The target is the addiction module toxin RelE from Alteromonadales, and the binder is a nanobody. Residues are numbered sequentially along each chain.

Target sequence: MTEKLKNKHVGTHFTVEHCDKAIDSFEDALVSVSPHKKKKTVTNAIIQLIDRLANGKRMSKENFPQEGNLPQGKGKFNAFKKIPVRAYCWLSTKHPNTYFISHYTYKDKQKLDKRDIDKVHANWNSKEK

Starting nanobody, the first template: QVQLVESGGGLVRTGGSLRLSCAASGSSLSSYVVKWYRQAPGLQREWIATIPPELFPNYASSVEGRFTGSRENEETVYLYLNNLEPEDTAVYYCEVYDNSTGRTYWGQGTQVTVSS

Co-folded model of the target and the binder:
């Protein structure tokens, strides 16, 4: 079997943790990835990006952009991606040195849309309230 | 054990600027995620910025665009406060969480007072 995403990745600087159903959303996004062999390449690349984030390694604004606002004025959330899959995540203010991955999407949609914003906010409320 | 010291606070007029510093006694902050908080009289401590070693900072919406975190050397983490308003009057604290010990460390704070 190919490498699978872990729910929690512990690195030198951060814990990177998936919200409820985030891994399910990754599997859903992979359904659309073609050809089938590219699914493994995308999965491995996402795992490496998560590891890089957990270890506090530099990420460019092109590869780790800030996207939209979090609730209650608590800053912005970010995306990271391996085309055609994008992840949305934020740095917790409540949980020390923790990034939460809200969900993944398939990139052939518009970049950031209302559904993505709403999902990030729902998951943020669940983890930060 | 990490001992943090904030400095750079003071009295400034509305629209003024200050540079706050966060330093660790006898050690470097180059590998720590540094957070800034502030506490106005009678209010709860409010998160305002997170400044990782190599990732871009994140800011509370109340200070975004006016405050800028910076790592200009390995020893000290700075917070530049620009376009200050009376509502920014508070004691400002830096904070680190040490992943290896599970402990959180705070400085004693530095007072910022913004007059009309």

Everything said here about structure and binding comes from computed prediction; none of it has been measured.

## Asn99 to Glu

With Asn99 to Glu, the overall complex is predicted to be far more loosely bound. The template stays unchanged.

Position 99 lies in CDR3, the nanobody's third binding loop. In the template, the Asn99 side chain hydrogen-bonds to the backbone of the target's His13 and also to the target's Asn97. The mutation replaces a neutral amide with a longer, negatively charged acid. The model finds no reliable placement for this mutant, so there are no new contacts to compare and the cause of the large drop remains open.

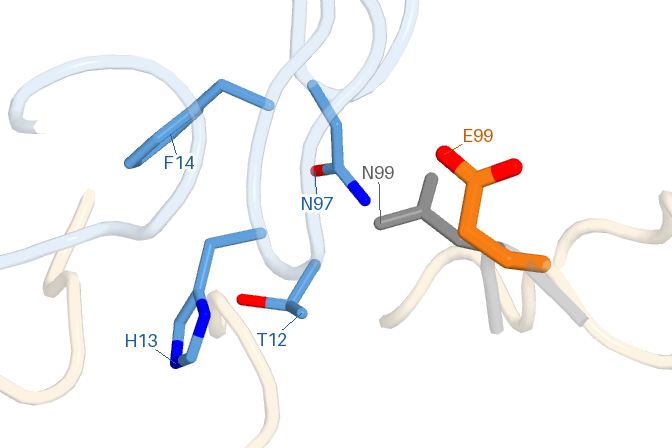
Asn99 to Glu, with the old side chain in gray, the new one in orange, and the target's Thr12, His13, Phe14 and Asn97 in blue. Only one of the repeated predictions is pictured each time, with dashes for its possible hydrogen bonds; the text goes by what most predictions agree on, which may be fewer bonds.

## Tyr97 to Ile

The Tyr97 to Ile change is predicted to hurt binding, so the template is kept.

Tyr97 is also in CDR3. Its ring lies against the target's Pro96 and Asn97, while its backbone hydrogen-bonds to Asn97. Ile97 keeps the backbone bond and the contact with Pro96, but no longer packs against Asn97. A likely reason for the loss is that isoleucine has no flat aromatic ring to cover both target residues.

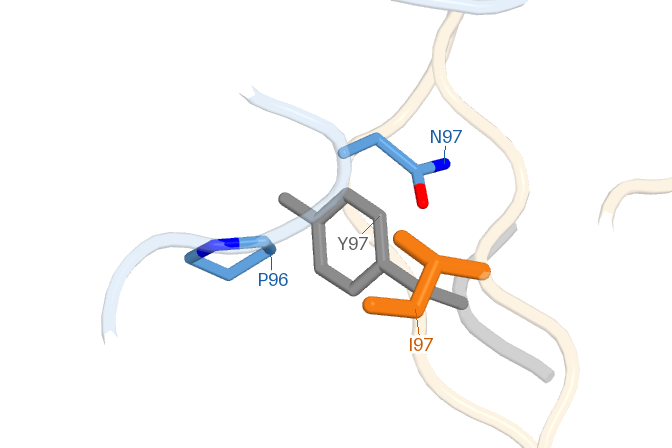
Tyr97 to Ile beside the target's Pro96 and Asn97.

## Glu54 to Phe

The binder bearing Glu54 to Phe is predicted to perform about as well as the template. It is not carried forward.

Glu54 sits in CDR2, the second binding loop, against the target's Arg58. Phe54 gives up the negative charge yet still rests on Arg58, perhaps because an aromatic ring can also pack well against arginine. Nearby, the binder's Leu55 gains a contact with the target's Phe64, while Trp47 loses Gly75 and Pro52 loses Phe14. These small shifts come with no clear change in predicted binding.

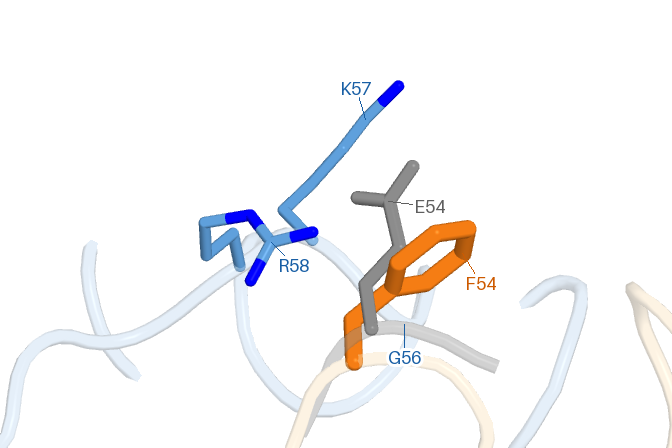
Glu54 to Phe near the target's Gly56, Lys57 and Arg58.

## Asn99 to Arg

Relative to the template, Asn99 to Arg makes the binder a better predicted binder of the target. This mutant becomes the new template.

The hydrogen bonds that Asn99 made to His13 and Asn97 are gone. In their place, the Arg99 side chain hydrogen-bonds to the backbone of the target's Gly11 and Thr12 and to Thr15, and it packs against His13 and Phe14. The binder's Leu55 also picks up Gly56. The gain plausibly reflects arginine's length and its several polar groups, which let one side chain engage more of this target strand and loop than asparagine can.

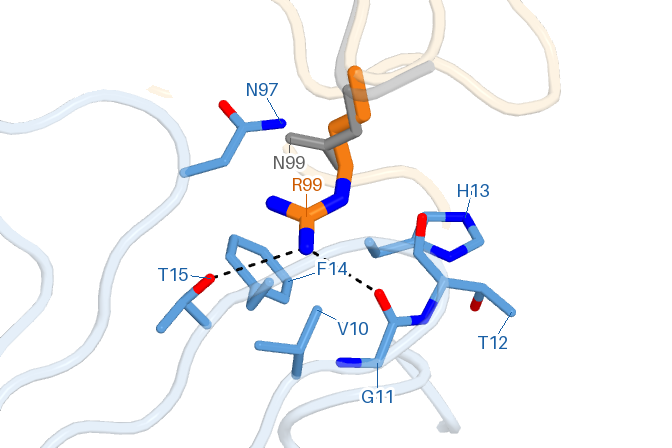
Asn99 to Arg among the target's Val10, Gly11, Thr12, His13, Phe14, Thr15 and Asn97.

## Phe56 to Tyr

With Phe56 to Tyr, the overall complex is predicted to be about as tightly bound as before. The template, now carrying Arg99, does not change.

Phe56 is in CDR2 and packs against the target's Lys61. Tyr56 does the same, and its added hydroxyl makes no listed hydrogen bond. Two contacts elsewhere disappear: the backbone hydrogen bond from the binder's Ser31 to His13, and the one from Arg99 to Thr15. The likeliest reading is that the two aromatic side chains are simply too alike here to separate.

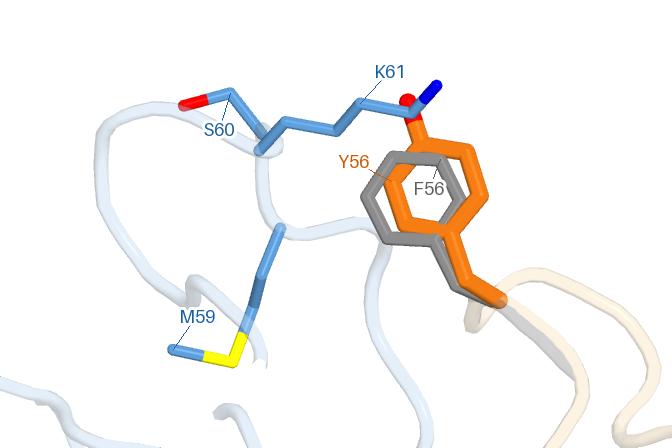
Phe56 to Tyr near the target's Met59, Ser60 and Lys61.

## Leu55 to Phe

The Leu55 to Phe change is predicted to hurt binding, and the mutation is dropped.

Leu55, in CDR2, reaches the target's Phe14, Gly56, Met59 and Tyr99. Phe55 keeps all four and adds Leu53, Lys57 and Phe64. Locally, that looks like an improvement. Elsewhere, however, Ser31 loses its backbone hydrogen bond to His13, Thr50 loses Leu91, and Pro52 loses Phe14. The larger ring may gain its own contacts at its neighbors' expense.

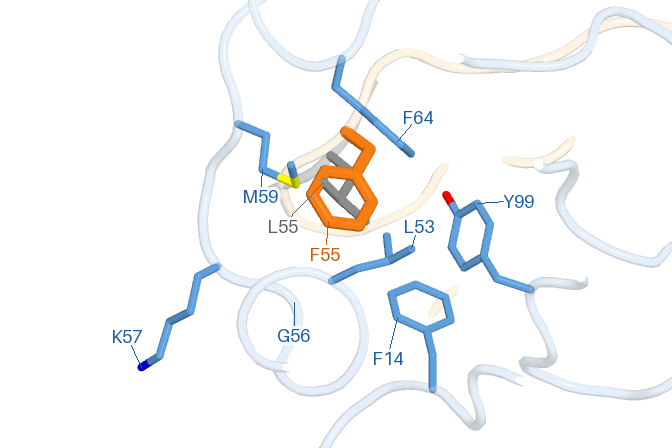
Leu55 to Phe among the target's Phe14, Leu53, Gly56, Lys57, Met59, Phe64 and Tyr99.

## Leu55 to Pro

The binder bearing Leu55 to Pro is predicted to perform much like the template, which remains in place.

Pro55 touches the target's Leu53, Met59 and Phe64, but gives up Phe14, Gly56 and Tyr99. Around it, the binder's Glu54 gains packing with Gly56 and Lys57 while losing its hydrogen bond to the backbone of Arg58. Phe56 gains Met59, and Ser31 loses its bond to His13. Proline is smaller than phenylalanine but still nonpolar, and the gains and losses may roughly cancel.

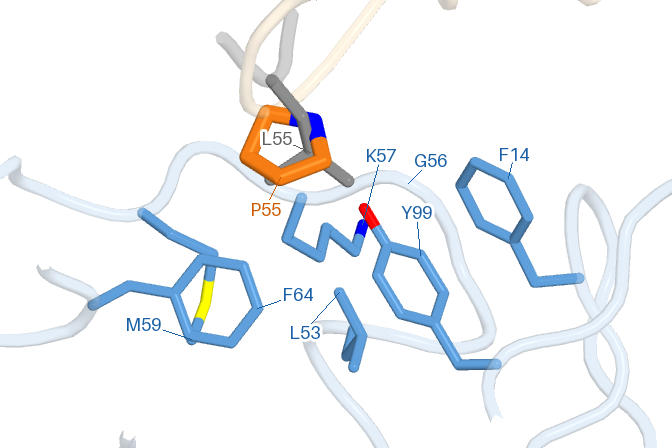
Leu55 to Pro among the target's Phe14, Leu53, Gly56, Lys57, Met59, Phe64 and Tyr99.

## Asn58 to Glu

Relative to the template, Asn58 to Glu makes the binder a poorer predicted binder of the target. The template is retained.

Asn58, near the end of CDR2, uses its side chain to hydrogen-bond to the backbone of the target's Lys76. Glu58 exchanges that bond for one to the target's Gln66, and Ser31 again loses its backbone bond to His13. With lysines nearby on the target, an acid might look promising, but the model shows no salt bridge from Glu58. One hydrogen bond replaces another, so the contacts only partly explain the decline.

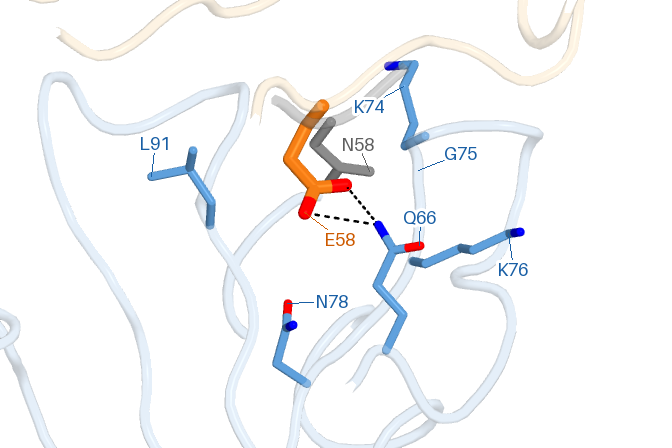
Asn58 to Glu near the target's Gln66, Lys74, Gly75, Lys76, Asn78 and Leu91.

## Arg99 to Thr

With Arg99 to Thr, the overall complex is predicted to be more loosely bound, so Arg99 stays in the template.

Arg99 had hydrogen bonds to the backbone of Gly11 and Thr12 and to Thr15, plus packing against His13 and Phe14. Thr99 retains only slight contact with the target's Thr12 and Asn97, and the binder's Leu55 loses Gly56. Size offers a sensible explanation: threonine is probably too short to reach what arginine reached.

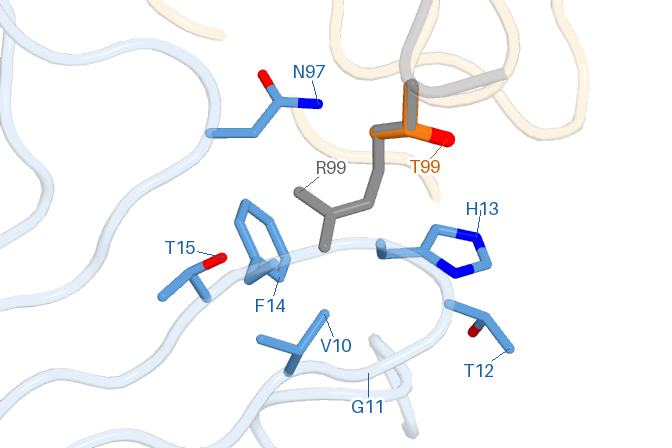
Arg99 to Thr among the target's Val10, Gly11, Thr12, His13, Phe14, Thr15 and Asn97.

## Phe56 to Glu

The Phe56 to Glu change is predicted to help binding. It joins Arg99 in the new template.

Phe56 packs against the target's Lys61. Glu56 makes only light contact with Lys61 and Gln66, so the improvement does not come with a fuller set of contacts. Charge may account for it: a negative side chain is placed near a positive lysine, although the model shows no defined salt bridge. Tyrosine, which lacks that charge, brought no such gain.

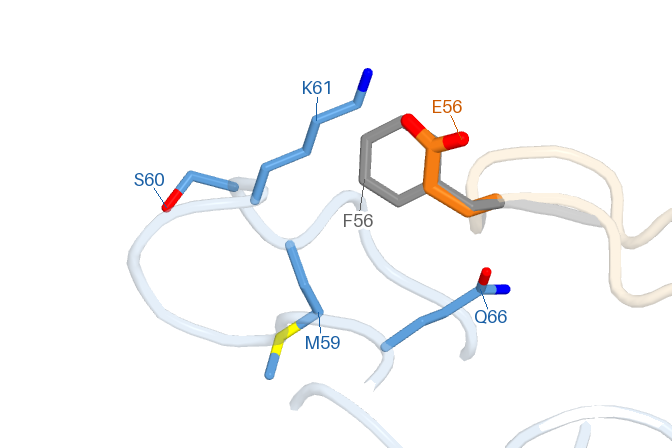
Phe56 to Glu near the target's Met59, Ser60, Lys61 and Gln66.

## Pro57 to Ser

The binder bearing Pro57 to Ser is predicted to perform on a par with the template and is not adopted.

At this CDR2 position, the contact is a hydrogen bond from the binder's own backbone to the target's Gln66. Ser57 preserves it. Leu55 gains Leu53, Glu56 gains packing with Gln66, and Arg99 gains a hydrogen bond to the backbone of Thr12, but none of this brings a clear benefit. Since the listed bond does not use the side chain, a modest effect from changing that side chain is reasonable.

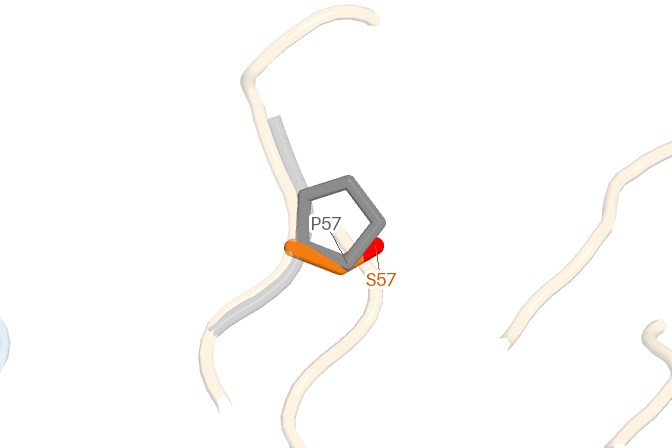
Pro57 to Ser, where no target residue is close enough to be drawn.

## Arg99 to Lys

Relative to the template, Arg99 to Lys makes the binder a poorer predicted binder of the target. Arg99 is kept.

In the current template, Arg99 hydrogen-bonds to the backbone of Gly11 and packs against His13 and Phe14. Lys99 keeps the bond and the positive charge but loses the packing. Glu56 gains Gln66, while Pro52 loses Phe14 and Glu54 loses its bond to the backbone of Arg58. Positive charge alone therefore seems insufficient at position 99.

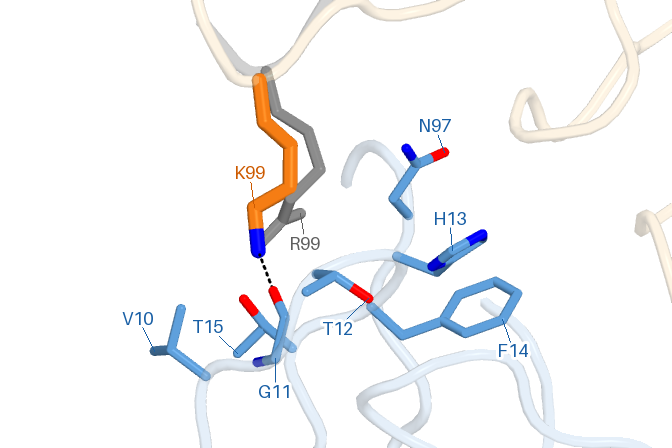
Arg99 to Lys among the target's Val10, Gly11, Thr12, His13, Phe14, Thr15 and Asn97.

## Tyr97 to Phe

With Tyr97 to Phe, the overall complex is predicted to be about as tightly bound, and the template keeps Tyr97.

Phe97 packs against the target's Pro96 and Asn97, just as Tyr97 does. Glu56 gains Gln66 and Arg99 gains the backbone of Thr12, while Pro52 loses Phe14 and Glu54 loses the backbone of Arg58. Phenylalanine keeps the ring and removes only the hydroxyl, which suggests that the ring matters more here. That also fits the weaker prediction for isoleucine.

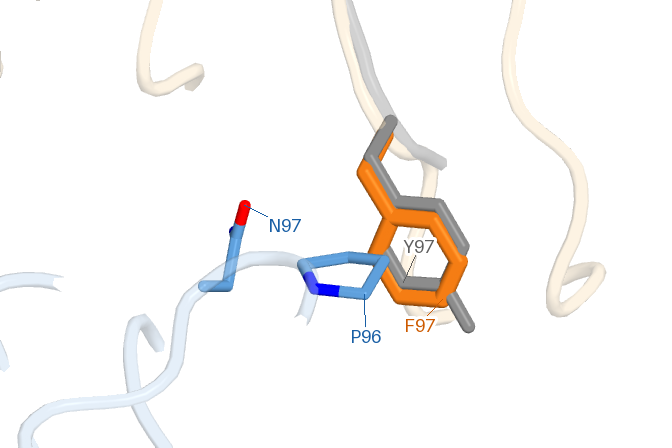
Tyr97 to Phe beside the target's Pro96 and Asn97.

## Arg99 to Tyr

The Arg99 to Tyr change is predicted to hurt binding badly. The template is left as it was.

Tyr99 appears well connected. It packs against the target's Thr12, His13, Phe14 and Asn97, and hydrogen-bonds to Thr15 and to the backbone of Thr15 and Asn97. The only listed loss elsewhere is Glu54's bond to the backbone of Arg58. These contacts do not explain so large a drop. The lesson is caution: a longer contact list need not mean a better predicted binder.

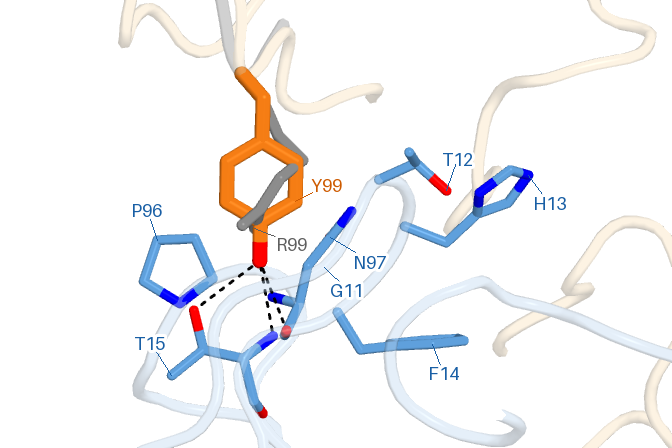
Arg99 to Tyr among the target's Gly11, Thr12, His13, Phe14, Thr15, Pro96 and Asn97.

## Asn58 to His

The binder bearing Asn58 to His is predicted to outperform the template and replaces it.

Asn58 packs against the target's Gly75 and hydrogen-bonds to the backbone of Lys76. His58 leaves both, packing instead against Leu91 and hydrogen-bonding to Tyr99. Leu55 gains Leu53, Glu56 gains Lys61, and Trp47 loses Gly75. Histidine is both aromatic and polar, which may suit a spot offering a greasy leucine beside a tyrosine hydroxyl. Glu58 made neither contact.

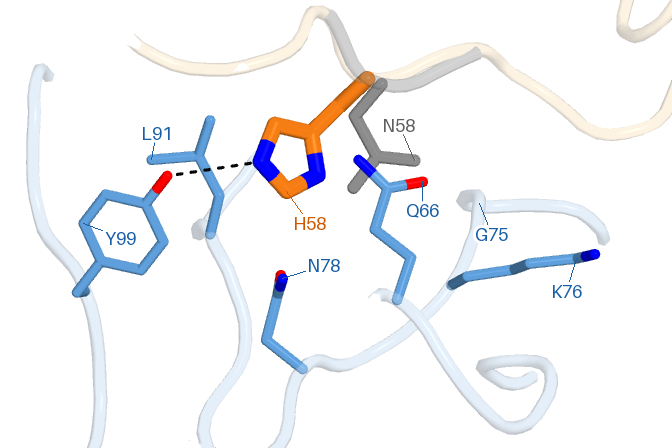
Asn58 to His near the target's Gln66, Gly75, Lys76, Asn78, Leu91 and Tyr99.

## Arg99 to Ile

Relative to the template, Arg99 to Ile makes the binder an equivalent predicted binder of the target. Arg99 remains.

Arg99 now hydrogen-bonds to the backbone of Gly11 and Phe14 and to Thr15, and packs against His13 and Phe14. Ile99 has none of those hydrogen bonds; it packs against the target's Val10 and Phe14. Leu55 also loses Leu53 and Tyr99. Nonpolar packing may compensate for the lost polar contacts, so arginine is not the only workable choice.

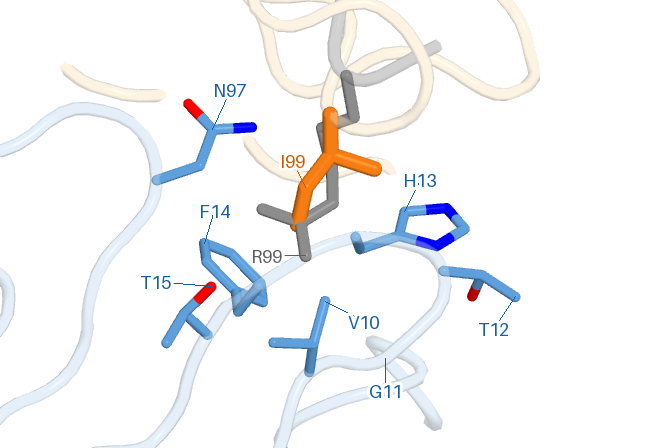
Arg99 to Ile among the target's Val10, Gly11, Thr12, His13, Phe14, Thr15 and Asn97.

## What this target wants from a binder

The best design overall is the template carrying Asn99 to Arg, Phe56 to Glu and Asn58 to His. It is predicted to bind far better than the starting nanobody.

Final nanobody: QVQLVESGGGLVRTGGSLRLSCAASGSSLSSYVVKWYRQAPGLQREWIATIPPELEPHYASSVEGRFTGSRENEETVYLYLNNLEPEDTAVYYCEVYDRSTGRTYWGQGTQVTVSS

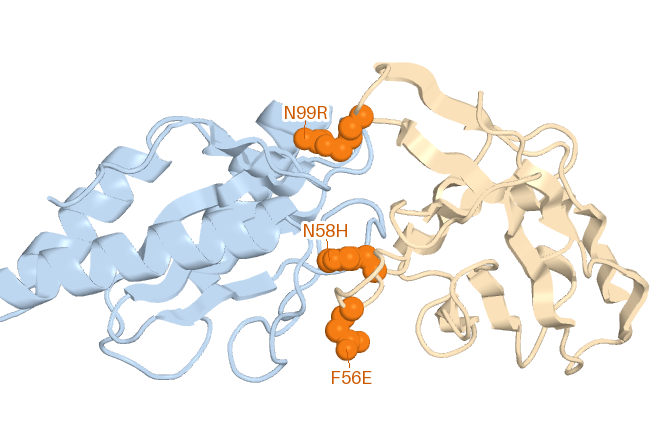
The whole final complex, with the target in pale blue, the binder in pale orange, and the side chains that differ from the start as orange spheres.

The predictions favor a long side chain at binder position 99 that packs against the target's Phe14. Arginine does this while adding hydrogen bonds, and isoleucine comes out level without them. Threonine and lysine lose that packing and fare worse. Glutamate and tyrosine are best avoided, although the contacts explain neither result.

At position 58, histidine is favored, facing the target's Leu91 and Tyr99; glutamate is not. At position 56, an acid near Lys61 is favored over either aromatic tried. Position 97 calls for an aromatic ring against Pro96 and Asn97, with or without the hydroxyl.

Position 55 suits a compact nonpolar residue: leucine and proline are level, while phenylalanine is worse despite its extra contacts. Positions 54 and 57 tolerate the single change tried at each, so they offer less guidance. Across the whole surface, the predictions favor side chains that suit their surroundings over those that merely touch more of the target.